Side-chain changes in a minibinder against ribose-phosphate diphosphokinase

The target was ribose-phosphate diphosphokinase from the Patescibacteria group.

Target sequence: MNHVAVYSGSSNTLLSKNLATRLNAYLAKVEISRFSNGEARVWVREEKVPKTAIIVQSLSKPVDEHIVEFCLLADAVHRLGATDLIAVIPWLGYSKQDKVFRTGEPLSVKVIAKMLQVVPVQRLLTFDLHNLAILGFFEIPVINVSARHLFAQHFKKIVDNNTLVAAPDEGSVKSSTSFAQELGVPIVYMDKKRDLKTGDVKVIGISRPVRGSNIVIIDDMIVTGSTIMETARYLKRSGARSIHVGATHLLYVGNVQKLIDKSNFDSVVTTDTITPDKSYPAIKILPVADLVAVELENQTV

Starting binder sequence: SDEEARRRQRATLRNGLRYLRALMQYARDFIRDGDPDWDFYKGFVIENLRRYRRRVRRYVRGRFWRRFDRLYRKVIRVMQ

Co-folded model of the target and the binder:
Amino acid sequence: MNHVAVYSGSSNTLLSKNLATRLNAYLAKVEISRFSNGEARVWVREEKVPKTAIIVQSLSKPVDEHIVEFCLLADAVHRLGATDLIAVIPWLGYSKQDKVFRTGEPLSVKVIAKMLQVVPVQRLLTFDLHNLAILGFFEIPVINVSARHLFAQHFKKIVDNNTLVAAPDEGSVKSSTSFAQELGVPIVYMDKKRDLKTGDVKVIGISRPVRGSNIVIIDDMIVTGSTIMETARYLKRSGARSIHVGATHLLYVGNVQKLIDKSNFDSVVTTDTITPDKSYPAIKILPVADLVAVELENQTV
Amino acid sequence: SDEEARRRQRATLRNGLRYLRALMQYARDFIRDGDPDWDFYKGFVIENLRRYRRRVRRYVRGRFWRRFDRLYRKVIRVMQ
């Protein structure tokens, strides 16, 4: 056995298995359950451990339970003798709570970052952070991996002379421009305003004609999808032939079936950074294990 | 052993340089964009980077340390 083992929390066991296979690393025996009072029970069923431990835990729903579970798992692995602990946290829950928005509210992600560092983790790997400012709350290297190339490889298969990338909002223009450049296609910008009556975001203009175009939209995450659905509706009314959406993190909150049934999307693509609560056959899931493995191999050798 | 120490030094240096470059770009983006939150975040970043520097010192020596520390000082200058 090499000097590396993978320890899976409960939130993303398939990714953990795939990562162990890709790294030719041992997938450790980990039992995770609950005591009758609801406390997490974590047991690493190994007699000894390699020096390097890769601990995989997406901080998806139920978020707070997965945070505590990660901490307990990391402590167990550390006590067994691992000294080079690498946290693979594909979705960093709480990462959008990056400010004190009102007097009396916490700086939530700073508190969570300190919790994640209670065991001496040497590095943390995550995907497509919404706000890079939160790097400032970690005392260890945080490796922020982009899924952009993964989406580019996927959507390249449908690119033709009429393909455009749409930037879904002003905040996504830089990332959407980079994605369009990688695909080798032009970009279209959206002018938006919020409807004060409904709270819905409305597109009020576009920077170029879209008639007959195949539109690709990527974003770091989809929460409810209401904003991206409005964008798709406008583009279809403007004559777009097809709408394809990709998001690194699909949070699976609210009515996910609405994204499939009541949208103008011709395809919906996400990654396995968050494990869905059930099967959604119409949603294509791109695995990230190879991206994680490449990143970790480049750093250990 | 000596081989393990050399391997740890190489990994620590590579990870450290990558981290410093990412932080420098992060700071430059905040400053270029005139982000009003930069003064709030930079204090946390500088303090945590100072702690990280001390950790790196445990494993990285000689010319490799000088390489890390040179970039560290550049990053601090960019942030201040």
């Amino acid at each position: 056995m090499n000097h590396v083992a993978v320890y899976s929390g409960s939130s993303n066991t398939l990714l953990s298995k795939n990562l162990a296979t890709r790294l030719n690393a041992y997938l450790a025996k980990v039992e995770i359950s609950r005591f009758s009072n609801g406390e997490a029970r974590v047991w690493v069923r190994e007699e000894k451990v390699p020096k390097t431990a890769i601990i995989v835990q997406s901080l998806s729903k139920p978020v707070d339970e997965h945070i505590v579970e990660f901490c307990l798992l990391a402590d167990a692995v550390h006590r067994l003798g691992a000294t080079d602990l690498i946290a693979v946290i594909p979705w960093l829950g709480y990462s959008k709570q990056d400010k004190v928005f009102r007097t009396g509210e916490p700086l939530s992600v700073k508190v969570i970052a300190k919790m994640l560092q209670v065991v001496p983790v040497q590095r943390l790997l995550t995907f497509d952070l919404h706000n890079l400012a939160i790097l400032g709350f970690f005392e260890i290297p945080v490796i922020n991996v982009s899924a952009r190339h993964l989406f580019a490889q996927h959507f390249k298969k449908i690119v033709d002379n009429n393909t455009l990338v749409a930037a879904p909002d002003e905040g996504s223009v830089k990332s959407s421009t980079s994605f369009a450049q990688e695909l080798g296609v032009p970009i279209v910008y959206m002018d938006k305003k919020r409807d004060l009556k409904t709270g819905d975001v409305k597109v009020i203009g576009i920077s170029r004609p879209v008639r007959g175009s195949n539109i690709v939209i990527i974003d770091d995450m989809i929460v409810t999808g209401s904003t991206i659905m409005e964008t798709a509706r406008y583009l279809k009314r403007s004559g777009a032939r097809s709408i394809h959406v990709g998001a690194t993190h699909l949070l699976y909150v609210g009515n996910v079936q609405k994204l499939i049934d009541k949208s103008n999307f011709d395809s919906v693509v996400t990654t396995d950074t968050i494990t869905p609560d059930k099967s959604y056959p119409a949603i294509k899931i791109l695995p990230v294990a190879d991206l994680v493995a490449v990143e970790l191999e480049n750093q250990t050798v | 052993s000596d081989e393990e120490a050399r391997r740890r030094q190489r990994a620590t240096l590579r990870n450290g340089l990558r981290y410093l470059r990412a932080l420098m770009q992060y700071a430059r983006d905040f400053i270029r964009d005139g982000d009003p939150d930069w003064d709030f975040y930079k204090g946390f970043v500088i303090e945590n980077l100072r702690r990280y520097r001390r950790r790196v010192r445990r494993y990285v020596r000689g010319r490799f340390w000088r390489r890390f520390d040179r970039l560290y000082r550049k990053v601090i200058r960019v942030m201040q």

Every structure and binding outcome described here came from computation rather than experiment.

(1) With F44H, the binder was predicted to rank alongside the starting design, which remained the reference, meaning the best design so far. Neither phenylalanine nor the more polar histidine at this helix 2 position gave a reliably placed complex, so no contacts could be compared.

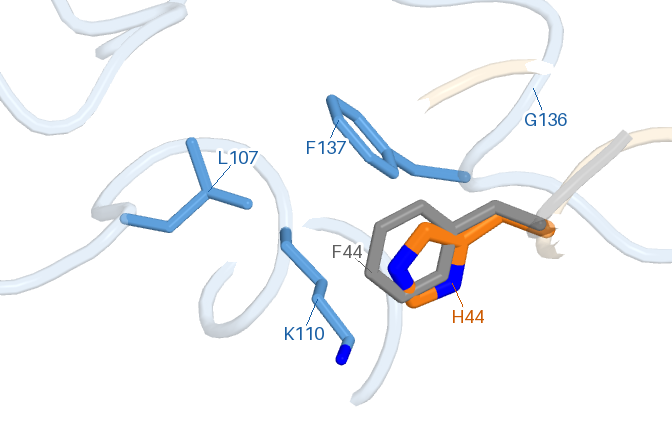
F44H beside target Leu107, Lys110, Gly136 and Phe137, with the old side chain gray, the new one orange and target residues blue. Throughout, dashed lines are the polar contacts of just the one model drawn; the text goes by what most predictions agree on, which may be fewer bonds.

(2) The mutant with Y19F was expected to bind more avidly than the reference, and replaced it. The binder now took up a defined position, with Phe19 of helix 1 against target Ile140 and Pro141. This nonpolar patch probably suited a ring without a hydroxyl group, which is costly to remove from water.

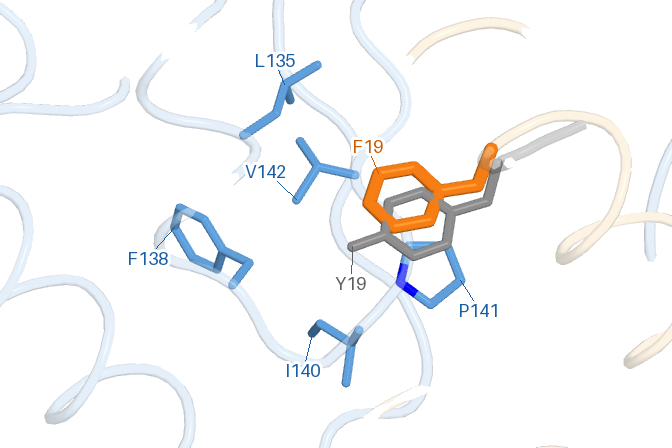
Y19F among target Leu135, Ile140, Pro141 and Val142.

(3) Y41F and N48E, both in helix 2, yielded a far looser binder in the prediction and were discarded. Tyr41 had hydrogen-bonded to target Asn131 and the Asp98 backbone, and Asn48 to the backbone of target Gly136. The mutant could not be placed reliably. The missing hydroxyl, a new negative charge near target Glu139, or both may have been responsible.

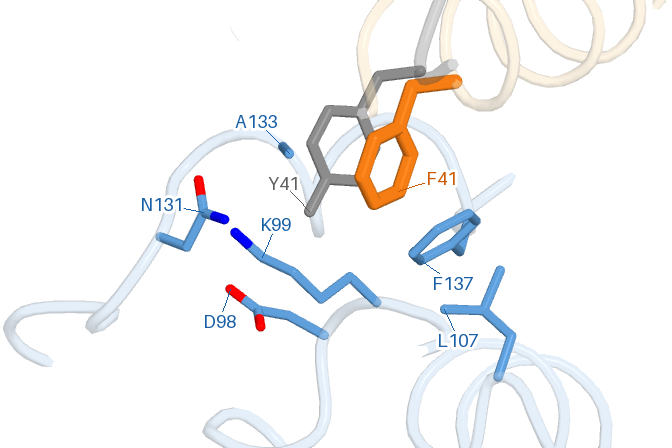
Y41F with target Asp98, Asn131, Ala133 and Phe137.

(4) With Y52R, the computed ranking fell far below the reference. Tyr52 of helix 2 had rested on target Glu139 and Pro141, whereas arginine left no dependable binding arrangement. A possible attraction to the glutamate apparently could not replace a flat ring against the proline, and tyrosine stayed.

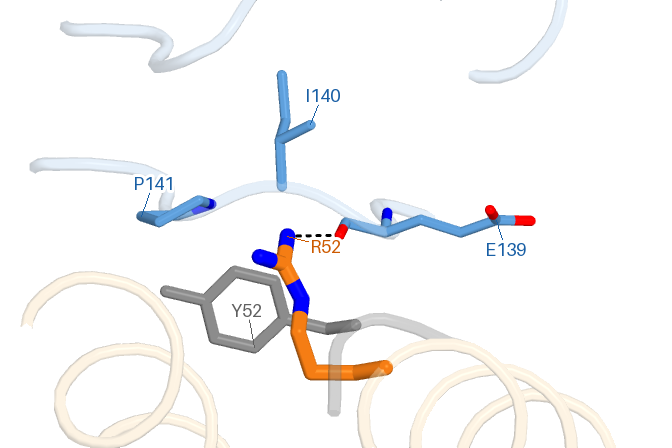
Y52R beside target Glu139, Ile140 and Pro141.

(5) The V45A mutant was predicted to bind far more avidly and became the reference. Val45 of helix 2 had pressed on target Gly136, which alanine only grazed. Binder Phe19 now also reached target Leu135 and Val142, although binder Asn15 lost its packing against target Arg123. The smaller side chain probably let the helices settle closer to the target.

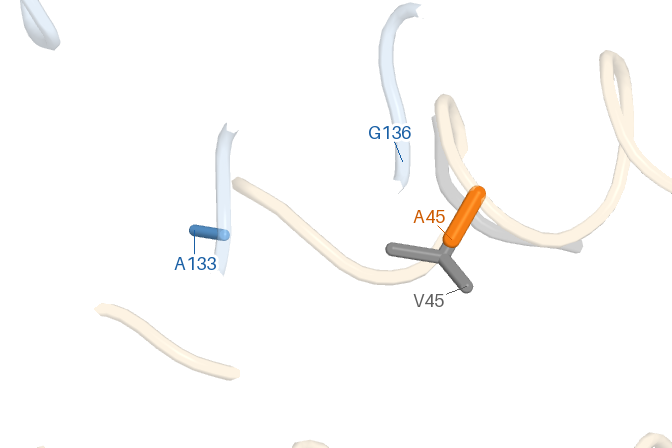
V45A opposite target Ala133 and Gly136.

(6) Y41R yielded a much weaker predicted binder and was dropped. Arginine kept the hydrogen bond to the target's Asp98 backbone, but lost the one to Asn131 and the ring's packing against Ala133 and Phe137. Salt bridges from binder Asp33 to target Lys174 and from binder Asp37 to target Lys99 also disappeared, suggesting that the tyrosine helped position its neighbours.

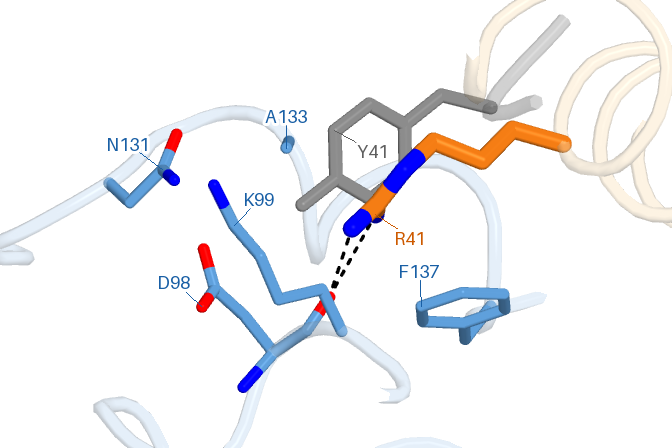
Y41R with target Asp98, Lys99, Asn131, Ala133 and Phe137.

(7) With N48T, the modelled binder ranked below the reference, so asparagine was retained. Asn48 had hydrogen-bonded to the backbones of target Gly136 and Phe137. Threonine preserved the Gly136 bond but merely lay against Phe137, and lost contact with target Phe138. Its shorter, branched side chain seemed a poorer match for this stretch of backbone.

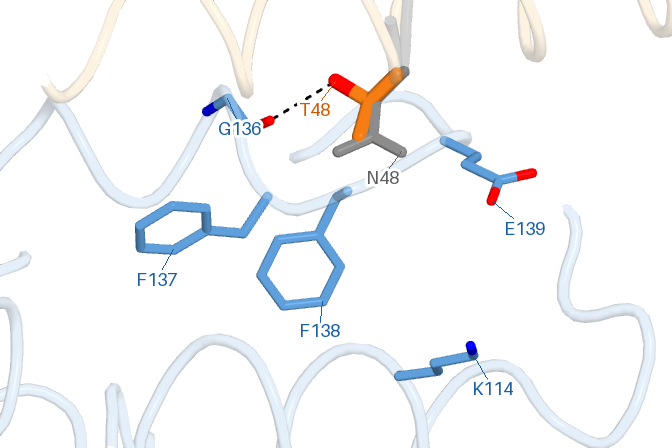
N48T alongside target Gly136, Phe137, Phe138 and Glu139.

(8) The mutant with F19H and L23V was expected to bind less avidly and was set aside. Of the target patch covered by Phe19, histidine reached only Pro141. One turn along helix 1, valine fell short of target Leu135, which Leu23 had touched. Both changes removed nonpolar contact, but their effects could not be separated.

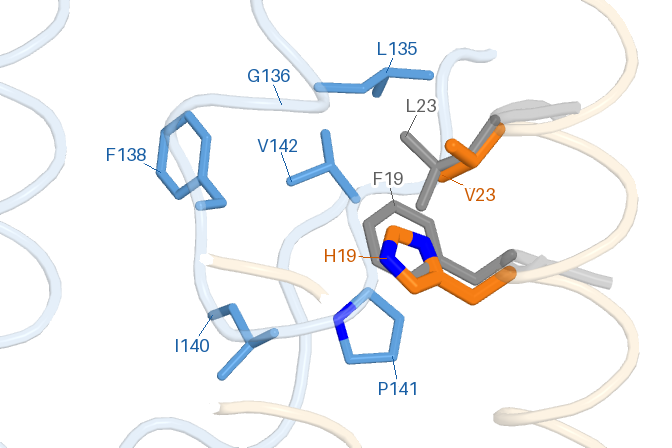
F19H and L23V facing target Leu135, Ile140, Pro141 and Val142.

(9) E4L and R55W together gave a looser computed binder, and neither was kept. Leu4 of helix 1 leaned on the target's Lys51, which glutamate had scarcely reached. In helix 2, Trp55 lay against target Gln122 but gave up arginine's hydrogen bond to the backbone of target Val121. The added packing may not have repaid that loss.

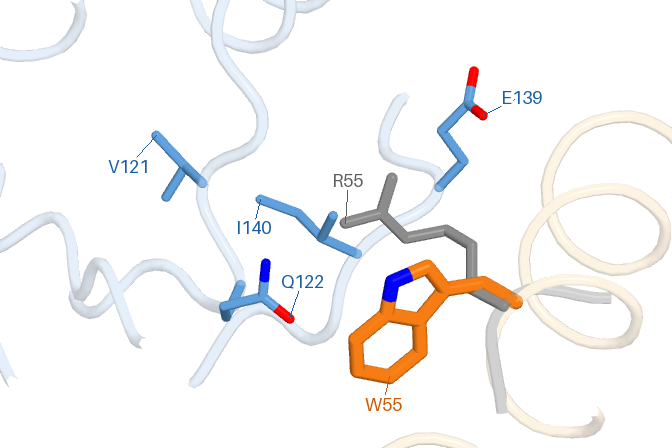
R55W near target Val121, Gln122, Glu139 and Ile140.

(10) With R14K, F19Y and Y26F, all in helix 1, the mutant was predicted to rank far below the reference and was rejected. Lys14 still bonded to the target's Asn298 backbone but lost Gln299. Tyr19 gained a hydrogen bond to the target's Ile140 backbone while losing Leu135 and Val142. Phe26, like tyrosine, met target Leu132 and Ala133. Mutant 2 implicated Tyr19, though its share here was unknown.

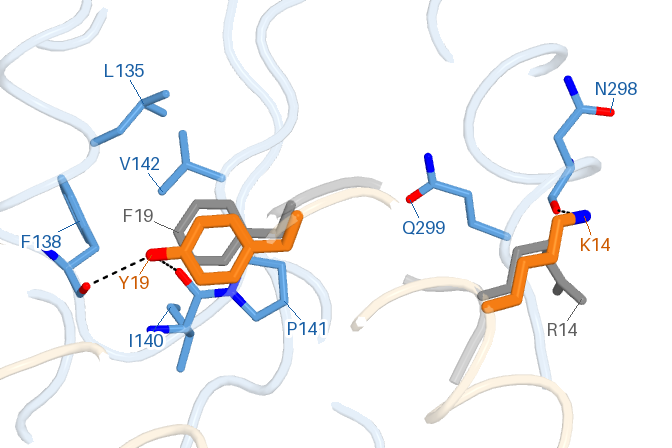
F19Y and R14K with target Leu135, Ile140, Val142, Asn298 and Gln299.

(11) The binder with N15I and R51K was expected to bind more avidly, and both changes entered the reference. Ile15 of helix 1 sat against target Arg123, Pro141 and Gln299, which asparagine had only brushed. Binder Lys51 of helix 2 preserved arginine's salt bridge to target Glu139 and its proximity to the like-charged target Lys114. Fuller packing at position 15 was the likelier cause, although neither change was tested alone.

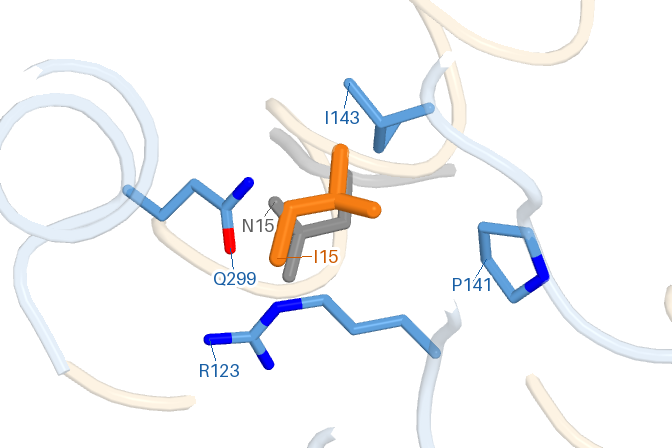
N15I among target Arg123, Pro141, Ile143 and Gln299.

(12) R8F and F19Y yielded a looser predicted binder and were not carried forward. Position 8 of helix 1 made no lasting target contact with either side chain. Tyr19 hydrogen-bonded to the backbones of target Leu135 and Ile140 but lost its packing against Leu135. Again, polar bonds seemed a poor exchange for phenylalanine's nonpolar fit.

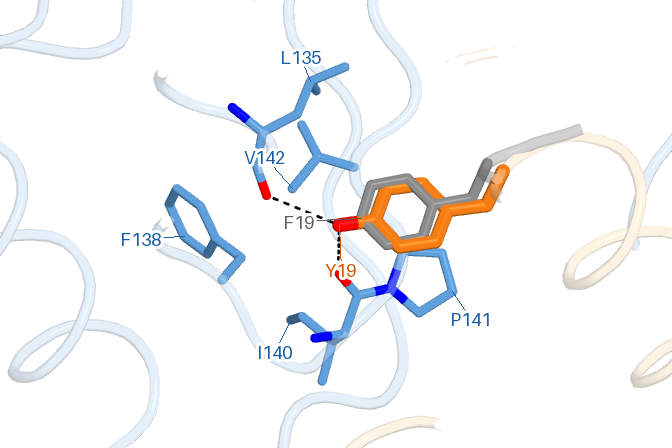
F19Y beside target Leu135, Ile140, Pro141 and Val142.

(13) With R8Y, Y26V and F40E, the mutant ranked above the reference in the calculation and succeeded it. Tyr8 had no steady partner, Val26 kept the contacts with target Leu132 and Ala133, and Glu40 of helix 2 gave up phenylalanine's contacts with target Lys99 and Leu107. Binder Phe30 came against target Ala133, while binder Tyr41 moved its hydrogen bonds from target Asp98 and Asn131 to the Ala133 and Gly136 backbones. This rearrangement may have helped, but no single change could be credited.

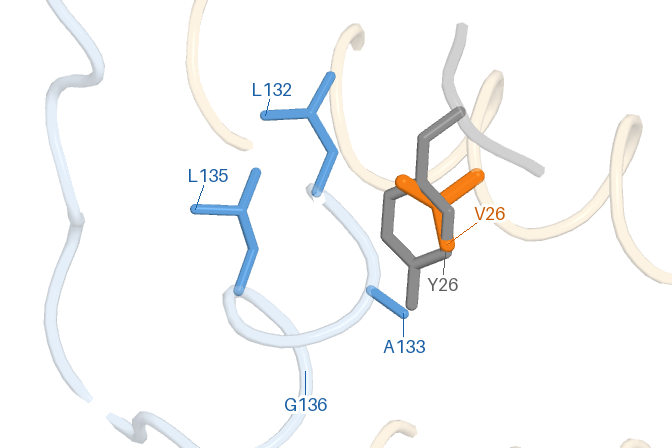
Y26V next to target Leu132, Ala133, Leu135 and Gly136.

(14) The mutant with A11K, V60L and I76M was predicted to bind about as avidly as the reference, which stood. Lys11 of helix 1 kept alanine's contact with target Gln299, reached Thr300 and formed a salt bridge with target Asp84, perhaps offset by repulsion from target Arg123. Binder positions 60, in a loop, and 76, in helix 3, had no persistent target contact before or after.

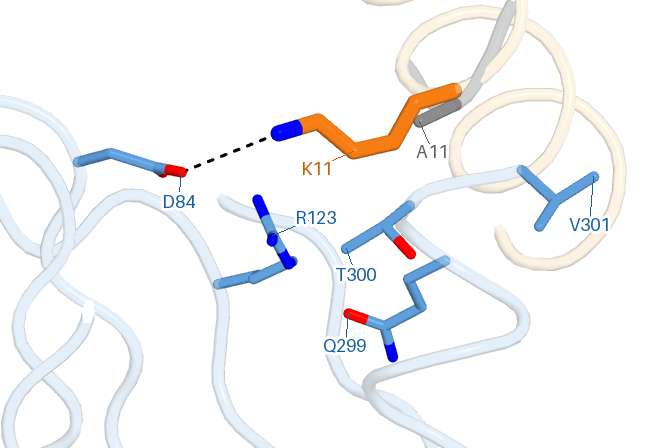
A11K with target Asp84, Arg123, Gln299 and Thr300.

(15) A11T and D37P produced a looser modelled binder and were discarded. Thr11 added a hydrogen bond to the backbone of target Gln299, but Pro37 of helix 2 removed aspartate's salt bridge to target Lys99. That loss, or proline's constraint on the backbone, plausibly outweighed the new bond.

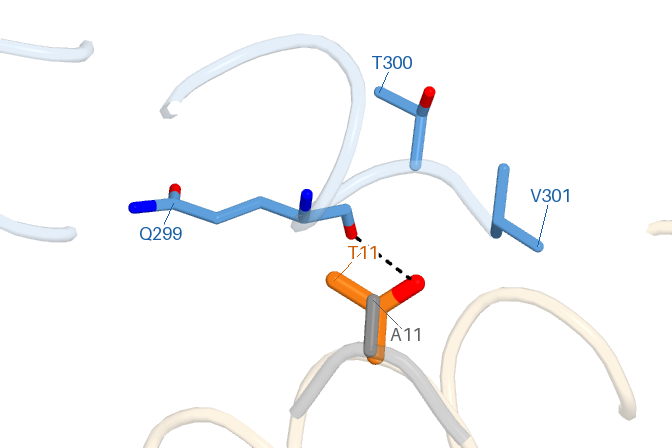
A11T near target Gln299, Thr300 and Val301.

(16) With D35W, the binder was predicted to rank below the reference, and aspartate stayed. Asp35, in the loop after helix 1, had also formed a salt bridge with target Lys99, which tryptophan hardly reached. Complementary charge appeared more valuable here than a large ring.

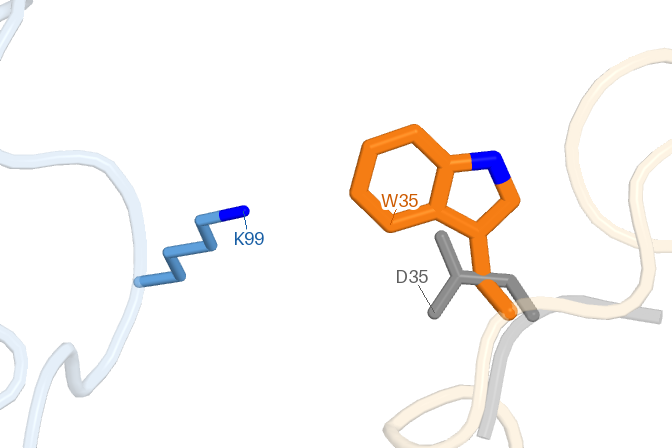
D35W beside target Lys99.

(17) The R7Y mutant was expected to bind about as avidly as the reference and was not adopted. Tyr7 of helix 1 rested on target Val301, which arginine had only skimmed. Contact with this last, possibly mobile residue of the chain seemed to add little.

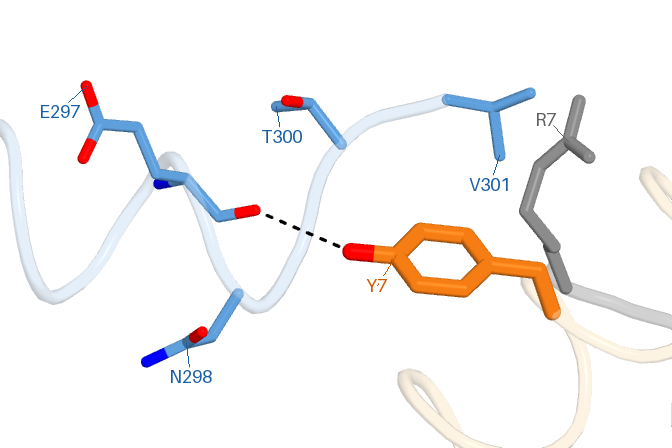
R7Y near target Glu297, Asn298, Thr300 and Val301.

Mutant 13 was the best design overall, with predicted binding far better than that of the start. It carried R8Y, N15I, Y19F, Y26V, F40E, V45A and R51K.

Final binder sequence: SDEEARRYQRATLRIGLRFLRALMQVARDFIRDGDPDWDEYKGFAIENLRKYRRRVRRYVRGRFWRRFDRLYRKVIRVMQ

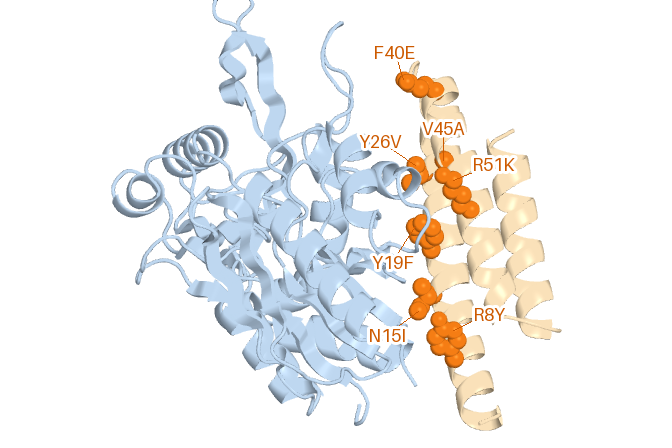
The final complex, with the target pale blue, the binder pale orange and side chains that differ from the start as orange spheres.

The predictions favored a binder that covered the target from Leu132 to Val142. Helix 1 did so with nonpolar side chains, notably Phe19, accompanied by Ile15, Leu23, Val26 and Phe30. On helix 2, the preferred residues were tyrosines at 41 and 52, a small alanine at 45 opposite target Gly136, and asparagine at 48 to bond with the target backbone. Complementary charges bordered this core, with binder Asp35 and Asp37 meeting target Lys99, and binder Lys51 and Arg55 meeting target Glu139.

The predictions disfavored a polar ring at binder position 19, extra bulk at 45, arginine at 41 or 52, threonine at 48, and loss of the acidic partners of target Lys99. Added contacts between binder positions 7 or 11 and the target's C-terminus brought no evident benefit.